# Minibinder variants against a DUF1642 domain-containing protein

The target was a DUF1642 domain-containing protein from Cyanophyceae.

Target sequence: MNQAEIETALKTAFFECEKAFCPLNDRQKEIILQTLLAPFSRPCDLLENPLDQLTSEQRQALLTFIQSQQEQNLSWKITLLNDWLNNQDSGAVQFIRDEYGMVWINQIQPVHLEKFLAQERQKRLQIGDRLEVCNGLWEWVQEEGPCFPEWFPCVVVGLSQVDDGESTYTSCVVRFETGTEFEIQGVYEWNQSYWRFAPSVS

Starting binder sequence: SGPYRRIFFAQIAELKRIMDEALAETSPARKAYLQEQDLIANREINAFIRSLFSSGDKNDRRLARLFSRILFRVIIDYVRAKR

Computed backbone of the complex, before any changes:
Amino acid sequence: MNQAEIETALKTAFFECEKAFCPLNDRQKEIILQTLLAPFSRPCDLLENPLDQLTSEQRQALLTFIQSQQEQNLSWKITLLNDWLNNQDSGAVQFIRDEYGMVWINQIQPVHLEKFLAQERQKRLQIGDRLEVCNGLWEWVQEEGPCFPEWFPCVVVGLSQVDDGESTYTSCVVRFETGTEFEIQGVYEWNQSYWRFAPSVS
Amino acid sequence: SGPYRRIFFAQIAELKRIMDEALAETSPARKAYLQEQDLIANREINAFIRSLFSSGDKNDRRLARLFSRILFRVIIDYVRAKR
């Protein structure tokens, strides 16, 4: 039985569960897909990142979609599966179902996404951007009690790459309203949770 | 790391002295002068910390992370004081 035949059989099985008033939940669907499609998955290597097969426009659409789903605490793969099962158009990412299919989606692993998501975050910071920086940058050295999150407005005034002999990362220089500057090392790496874009002023 | 600690804490002491003077100052011209001195002192500390991050020595990088955290605390205490 080839992959397309298995995908068709899965769609039929899920539909029959609904007809019998025993619909599968998203976790059950995910387990079934992972189990039945596992024989068609290949081990990850340098030549096998599925996102390399996409055009730049397709890749950007997918990354934007994934980020939107993560912000809503939703599984992007399950969202696409449910659209497929209900014959609903997936909008900007409809090409995935039309051109690649569920086997291709199942081959995508977090490591494949993280490289491109990290690059996209790095491209988003620009000099002049307004940020907020969290007091958590020193939280674990605090002697006076638990550190509650507090966010400090600042502006990006510098960006550079640092090579420390073991890795390469981005540093970001921010300026606070006092005029004092601070350099955040590893702004897309170990410090990424300690800053955010400032809310828009209405 | 003894010499590095002495350099850093001397720089921190100078920065804190300038910040304390700026908080007490009422003259606009004196405030502008102190803000310029603040920037100079601040940039010297940042440059020193950056040199430790770039040294290739794991112990220097660990020390630079500690110094960055101390500097950040000094900066946000100053931001809070000016609010």

Every structure and outcome described here came from computational prediction of the interface, and none was measured.

## 1. N42T and S54Q

With N42T and S54Q, predicted binding to the target was better. In binder helix 2, T42 still lay against target T180 and E181 but lacked the asparagine's hydrogen bond to the E181 backbone. The longer Q54 rested on target V162, which serine had only grazed, and binder N46 gained a hydrogen bond to the backbone of target E183. Neither substitution could be credited alone. This variant became the parent, the design on which further substitutions were made.

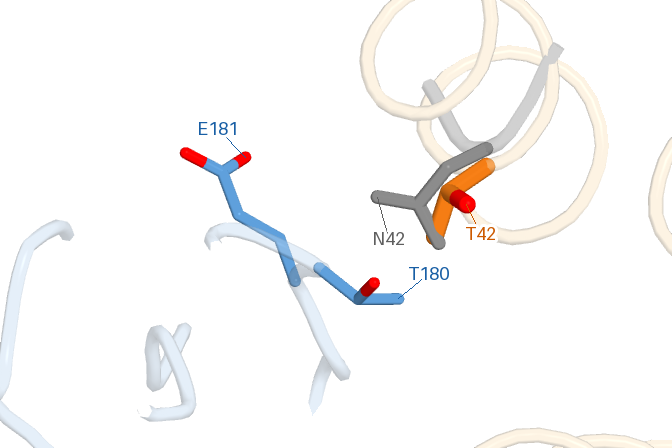
N42T beside target T180 and E181, with the old side chain in gray, the new one in orange and target residues in blue. Dashes in these pictures mark polar contacts in a single prediction; the text follows the consensus of the predictions, so the two can differ.

## 2. S68M, R69I and Y78R

For S68M, R69I and Y78R, the predicted change in binding was a large decrease. In helix 3, M68 reached target F182, Q185 and W190, where serine had made little contact. I69 kept target W138 but exchanged W140 for L137, and R78 met target T178 as tyrosine had. The contacts did not explain so large a loss, and the parent was kept.

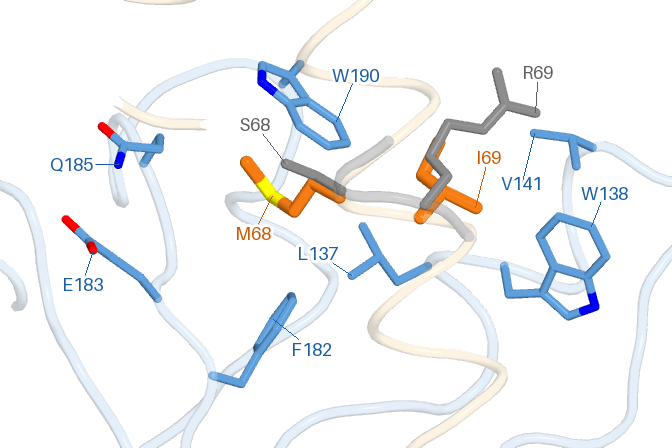
R69I and S68M near target L137, W138, F182, Q185 and W190.

## 3. P3E and F53R

Versus the parent, the variant with P3E and F53R was predicted to bind worse. Position 3, in helix 1, had no lasting target contact either way. R53, in helix 2, stayed against target Q185 and added a salt bridge to E189. However, binder N46 lost its hydrogen bond to the backbone of target E183, and binder Q54 left target V162. These losses may have outweighed the new charge pair. Neither substitution was retained.

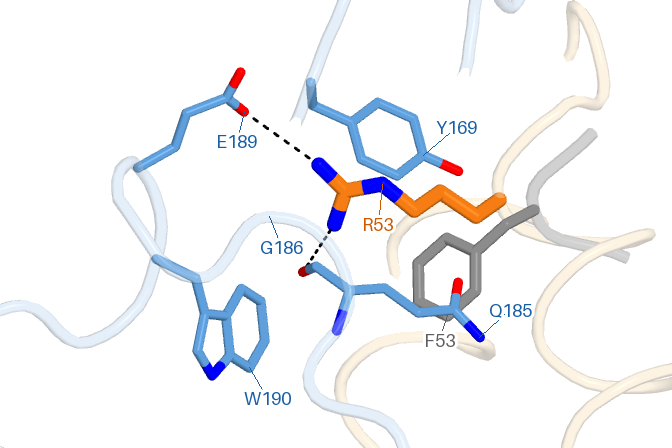
F53R with target Y169, Q185, E189 and W190.

## 4. I75L and R80H

According to the prediction, I75L and R80H made the binder far worse at holding the target. In helix 3, L75 touched the same target residues as isoleucine: F176, T180 and F182. H80 stayed on target F152 but replaced the salt bridge to E150 with a hydrogen bond, and binder D38 lost its hydrogen bond to target T180. The missing charge, the altered branching at position 75 or both may have been responsible. The parent stood.

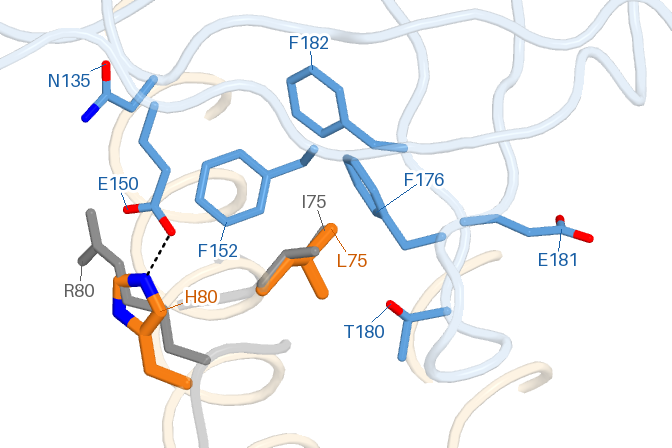
I75L and R80H among target E150, F152, F176, T180 and F182.

## 5. Q35Y and F72M

With Q35Y and F72M, predicted binding was far worse. In the parent, Q35 in helix 2 hydrogen-bonded to the backbone of target G179, while F72 in helix 3 nestled among target V133, C134, N135, L137, W138 and F182. The variant could not be placed reliably on the target, so its contacts were unknown, and it was dropped. Removing a ring from that largely hydrophobic pocket was a plausible cause, though Q35Y may have contributed.

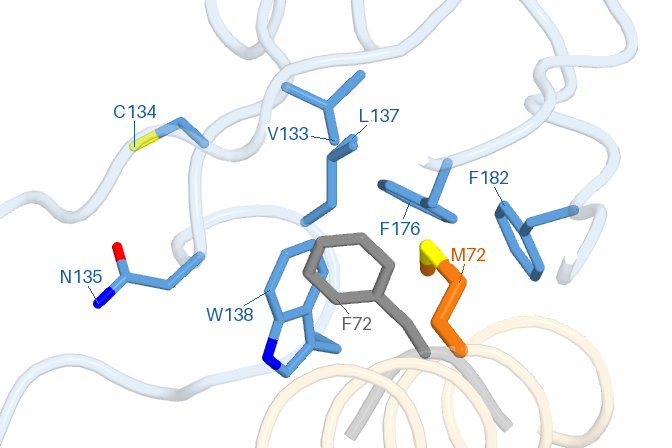
F72M with target V133, L137, W138 and F182.

## 6. F53G, F72D and R73M

The computed effect of F53G, F72D and R73M was a large decrease in binding. The substitutions removed the side chain lying on target Q185, put a carboxylate in place of the pocket-filling ring, and replaced an arginine that rested on target W138. No trustworthy model of the complex emerged. Burying aspartate among nonpolar groups would probably be costly, but its share could not be isolated. The parent was unchanged.

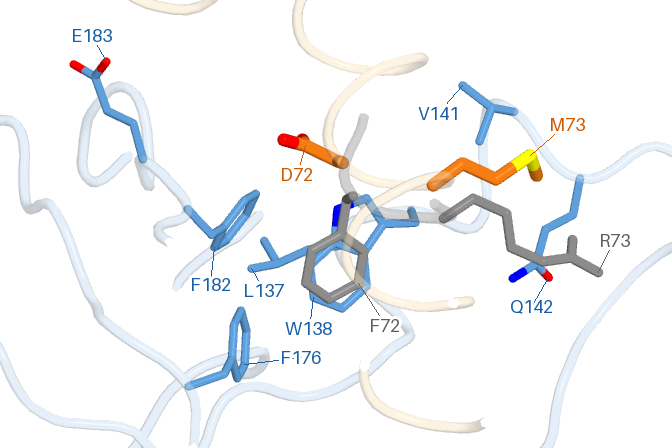
F72D and R73M near target L137, W138, F176 and F182.

## 7. F72M, I76S and R80M

Compared with the parent, the variant with F72M, I76S and R80M was predicted to bind far worse. M72 touched target W138, F176 and F182 but no longer reached V133, C134, N135 or L137. S76 hydrogen-bonded to target W138, and M80 kept target F152 while losing the E150 salt bridge. The variant was discarded. Its result fitted a need for the ring at 72 or the charge at 80, without distinguishing them.

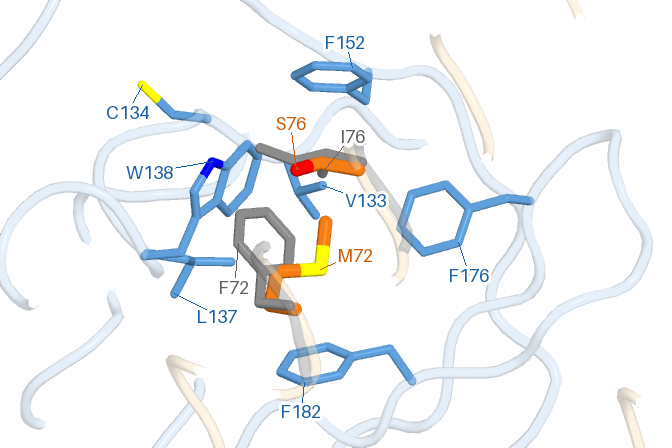
F72M and I76S with target V133, W138, F152, F176 and F182.

## 8. T42S

According to the prediction, T42S made the binder better at holding the target. Threonine had leaned on target T180 and E181, whereas serine hydrogen-bonded to the E181 backbone. Binder R43 also gained packing against target E181, and binder N46 and S68 against target F182. Since the original asparagine had bonded to that backbone too, serine's advantage may have lain in combining the bond with a small size that let helix 2 settle against the target strand. This variant became the parent.

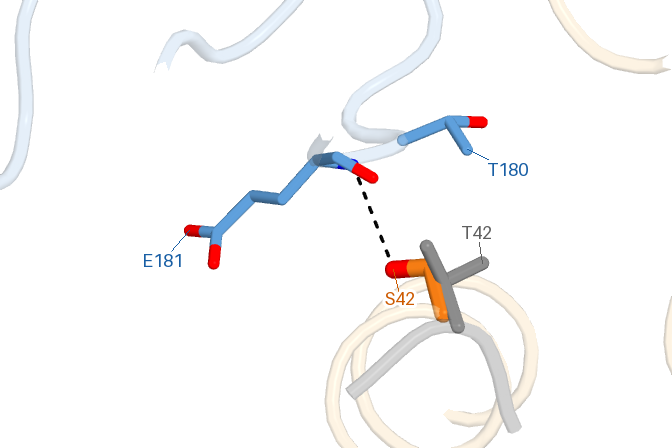
T42S beside target T180 and E181.

## 9. S51A and F53R

With S51A and F53R, predicted binding was essentially unaffected. Position 51, in helix 2, made no consistent target contact before or after. R53 kept target Q185, added a hydrogen bond to its backbone and reached Y169, with no net benefit. Arginine thus seemed tolerable here, suggesting that the loss in variant 3 depended on P3E or on the different parent. Neither substitution was carried forward.

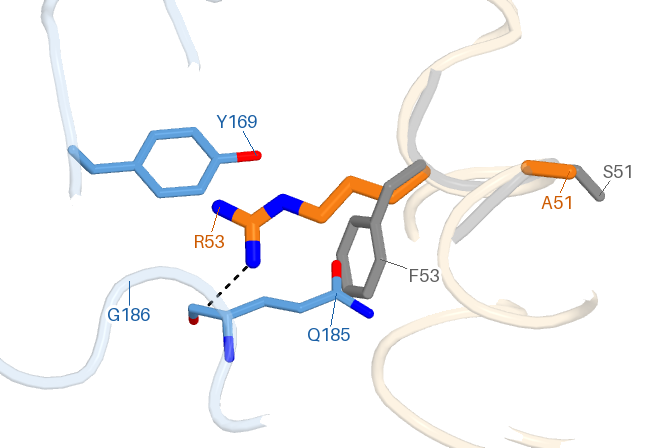
F53R and S51A near target Y169, Q185 and G186, with the old binder superimposed on the new pose.

## 10. N46F, L66F and R73H

For N46F, L66F and R73H, the predicted change in binding was a large decrease. In helix 2, N46 had hydrogen-bonded to the backbone of target E181 and E183. Phenylalanine kept the packing on target F182 and E183 but could not form those bonds, and binder S42 lost its bond too. In helix 3, H73 left target W138 and only brushed N135, while position 66 stayed out of steady contact. Lost bonding along the strand was a likely contributor. The parent was kept.

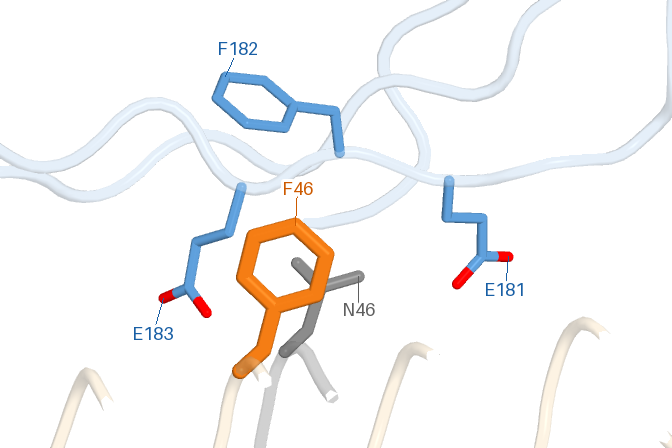
N46F against target E181, F182 and E183.

## 11. R50V and R83H

Relative to the parent, the variant with R50V and R83H was predicted to bind worse. R50, in helix 2, had formed a salt bridge with target E183 and hydrogen bonds with S160 and S171; the short, nonpolar valine merely touched E183. At the binder's C terminus, H83 made a hydrogen bond to target E177 in place of a salt bridge. This acidic surface probably suited arginine better at one or both positions, and both arginines stayed.

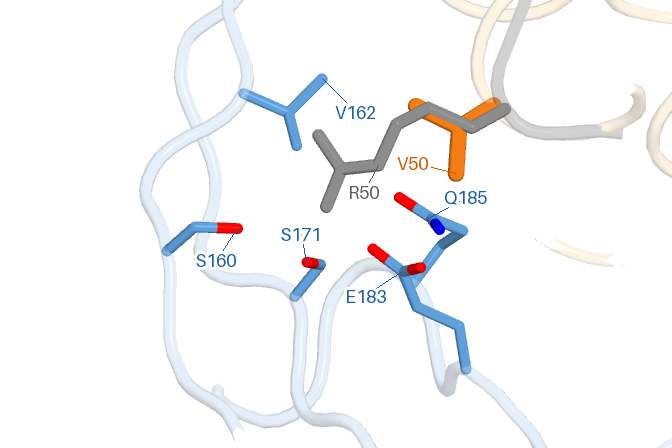
R50V with target S160, V162, S171 and E183.

## 12. G56N, S68M and I76Y

In the prediction, G56N, S68M and I76Y left the binder worse at holding the target. Loop position 56 lost its glancing contact with target D164, and M68 again spread from target F182 to Q185 and W190. Y76 kept target N135 and F152 and added a hydrogen bond to E150, but binder V79 drew away from target E177 and T178. Extra bulk on helix 3 may have disturbed its seating. The variant was set aside.

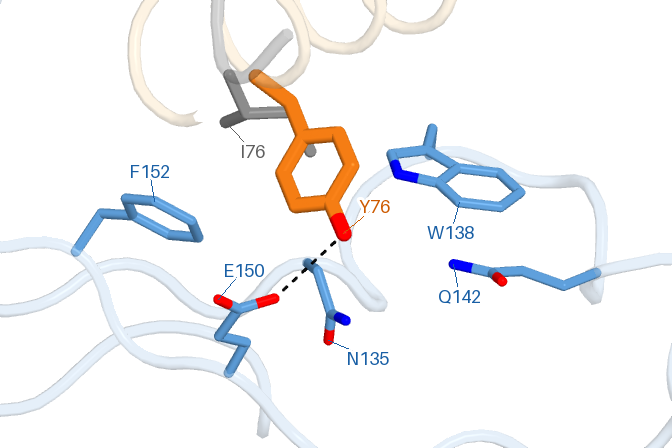
I76Y near target N135, W138, E150 and F152.

## 13. Q54E

With Q54E, predicted binding was about the same. Glutamate rested on target V162 just as glutamine had, suggesting that this contact was indifferent to charge between side chains of similar shape. Binder R61 gained a hydrogen bond to the backbone of target D164, without evident benefit. The parent kept Q54.

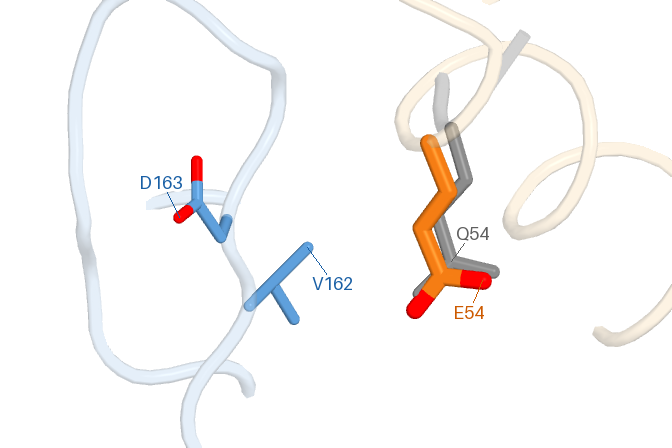
Q54E beside target V162 and D163.

## 14. I76L

For I76L, the computed change in binding was negligible. Leucine retained target N135 and F152 and also reached F176, while binder S68 lost touch with target F182. The site apparently accepted either branching pattern in a hydrophobic side chain of this size. The substitution was not adopted.

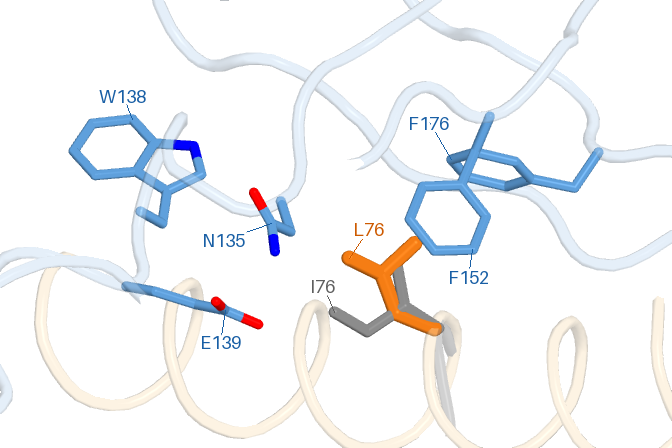
I76L among target N135, W138, F152 and F176.

## 15. F53Y, I76A and V79I

Versus the parent, the variant with F53Y, I76A and V79I was predicted to bind better. Y53 lay on target Q185 as phenylalanine had. In helix 3, A76 kept target F152 but lost N135, and I79 kept target F152 and F176 but lost E177 and T178. Binder F72 newly reached target F152 and F176, so the smaller residue at 76 may have made room for its ring, although no substitution was tested alone. All three passed into the new parent.

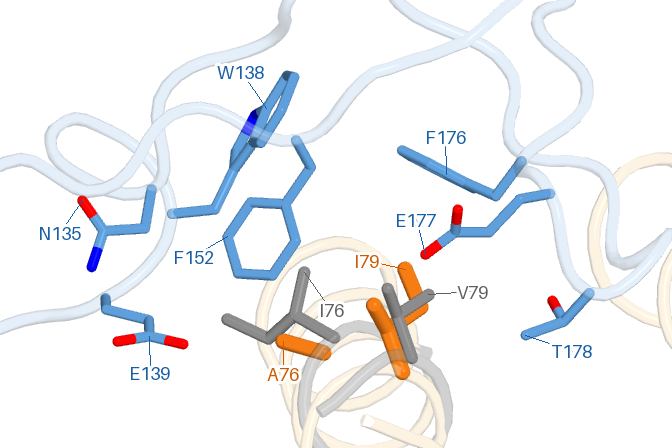
V79I and I76A with target N135, F152, F176, E177 and T178.

## 16. L39F and L71M

According to the prediction, L39F and L71M made the binder no better or worse at holding the target. F39, in helix 2, met target E181, and M71, in helix 3, met target F182, just as the leucines had. Binder R73 and A76 gained contact with target W138, while binder R43 lost packing on target E181. The two sites seemed to tolerate these hydrophobic exchanges, and the parent was retained.

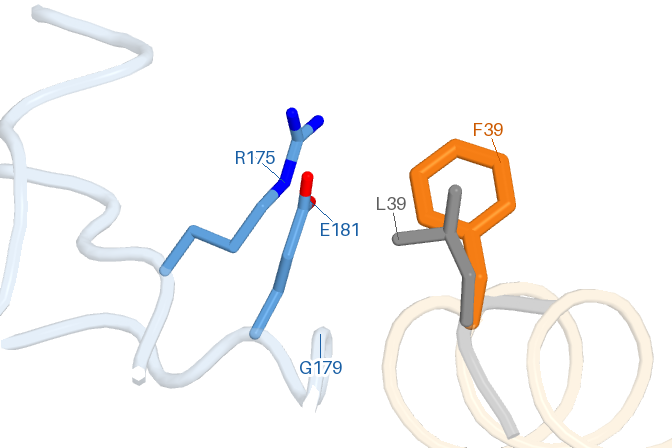
L39F near target R175, G179 and E181.

## 17. Y53F and I79V

With Y53F and I79V, predicted binding was worse. These reversals left A76 in place. F53 still touched target Q185 and V79 still touched target F152 and F176, so the contacts explained little, although binder R50 lost its hydrogen bond to target S171. The result implied that the hydroxyl of Y53, the extra carbon of I79 or both mattered alongside A76. The parent was kept.

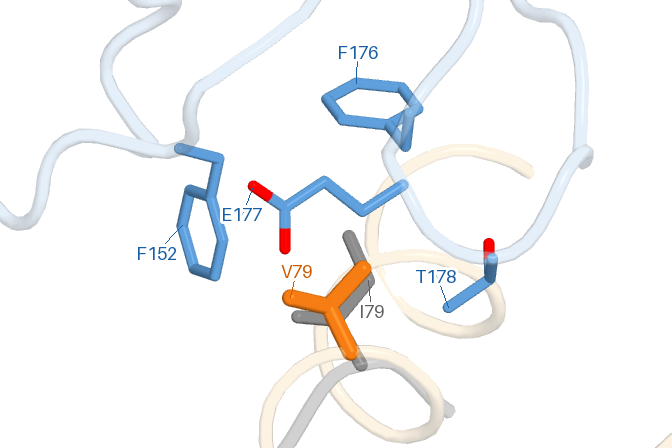
I79V with target F152, F176, E177 and T178.

## Final design and target preferences

Variant 15 was the best overall and was predicted to bind far better than the start, with a confidently modelled interface. It differed from the starting binder by N42S, F53Y, S54Q, I76A and V79I.

Final binder sequence: SGPYRRIFFAQIAELKRIMDEALAETSPARKAYLQEQDLIASREINAFIRSLYQSGDKNDRRLARLFSRILFRVIADYIRAKR

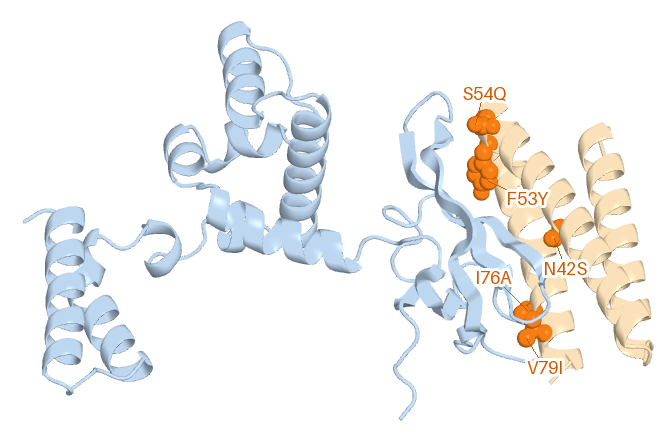
The whole final complex, with the target in pale blue, the binder in pale orange and side chains that differ from the start as orange spheres.

On binder helix 2, the predictions favored polar side chains matched to the target's strand: a small serine at 42 and an asparagine at 46 bonding to its backbone, with R43 and R50 pairing with target E181 and E183. Position 54 accepted glutamine or glutamate against target V162.

On helix 3, they favored a hydrophobic face over target W138, F152, F176 and F182, built from an aromatic F72, branched I75 and I79, and a small A76. The choices at 76 and 79 were favored as a set with Y53. Beside this face, binder R80 and R83 supplied positive charge toward target E150.

The predictions disfavored variants that replaced binder F72, removed the hydrogen bonds of N46, gave up the arginines at 50 or 80, or put methionine at 68, although each of these came with other substitutions. Larger side chains that simply touched more of the target were no reliable route to better predicted binding.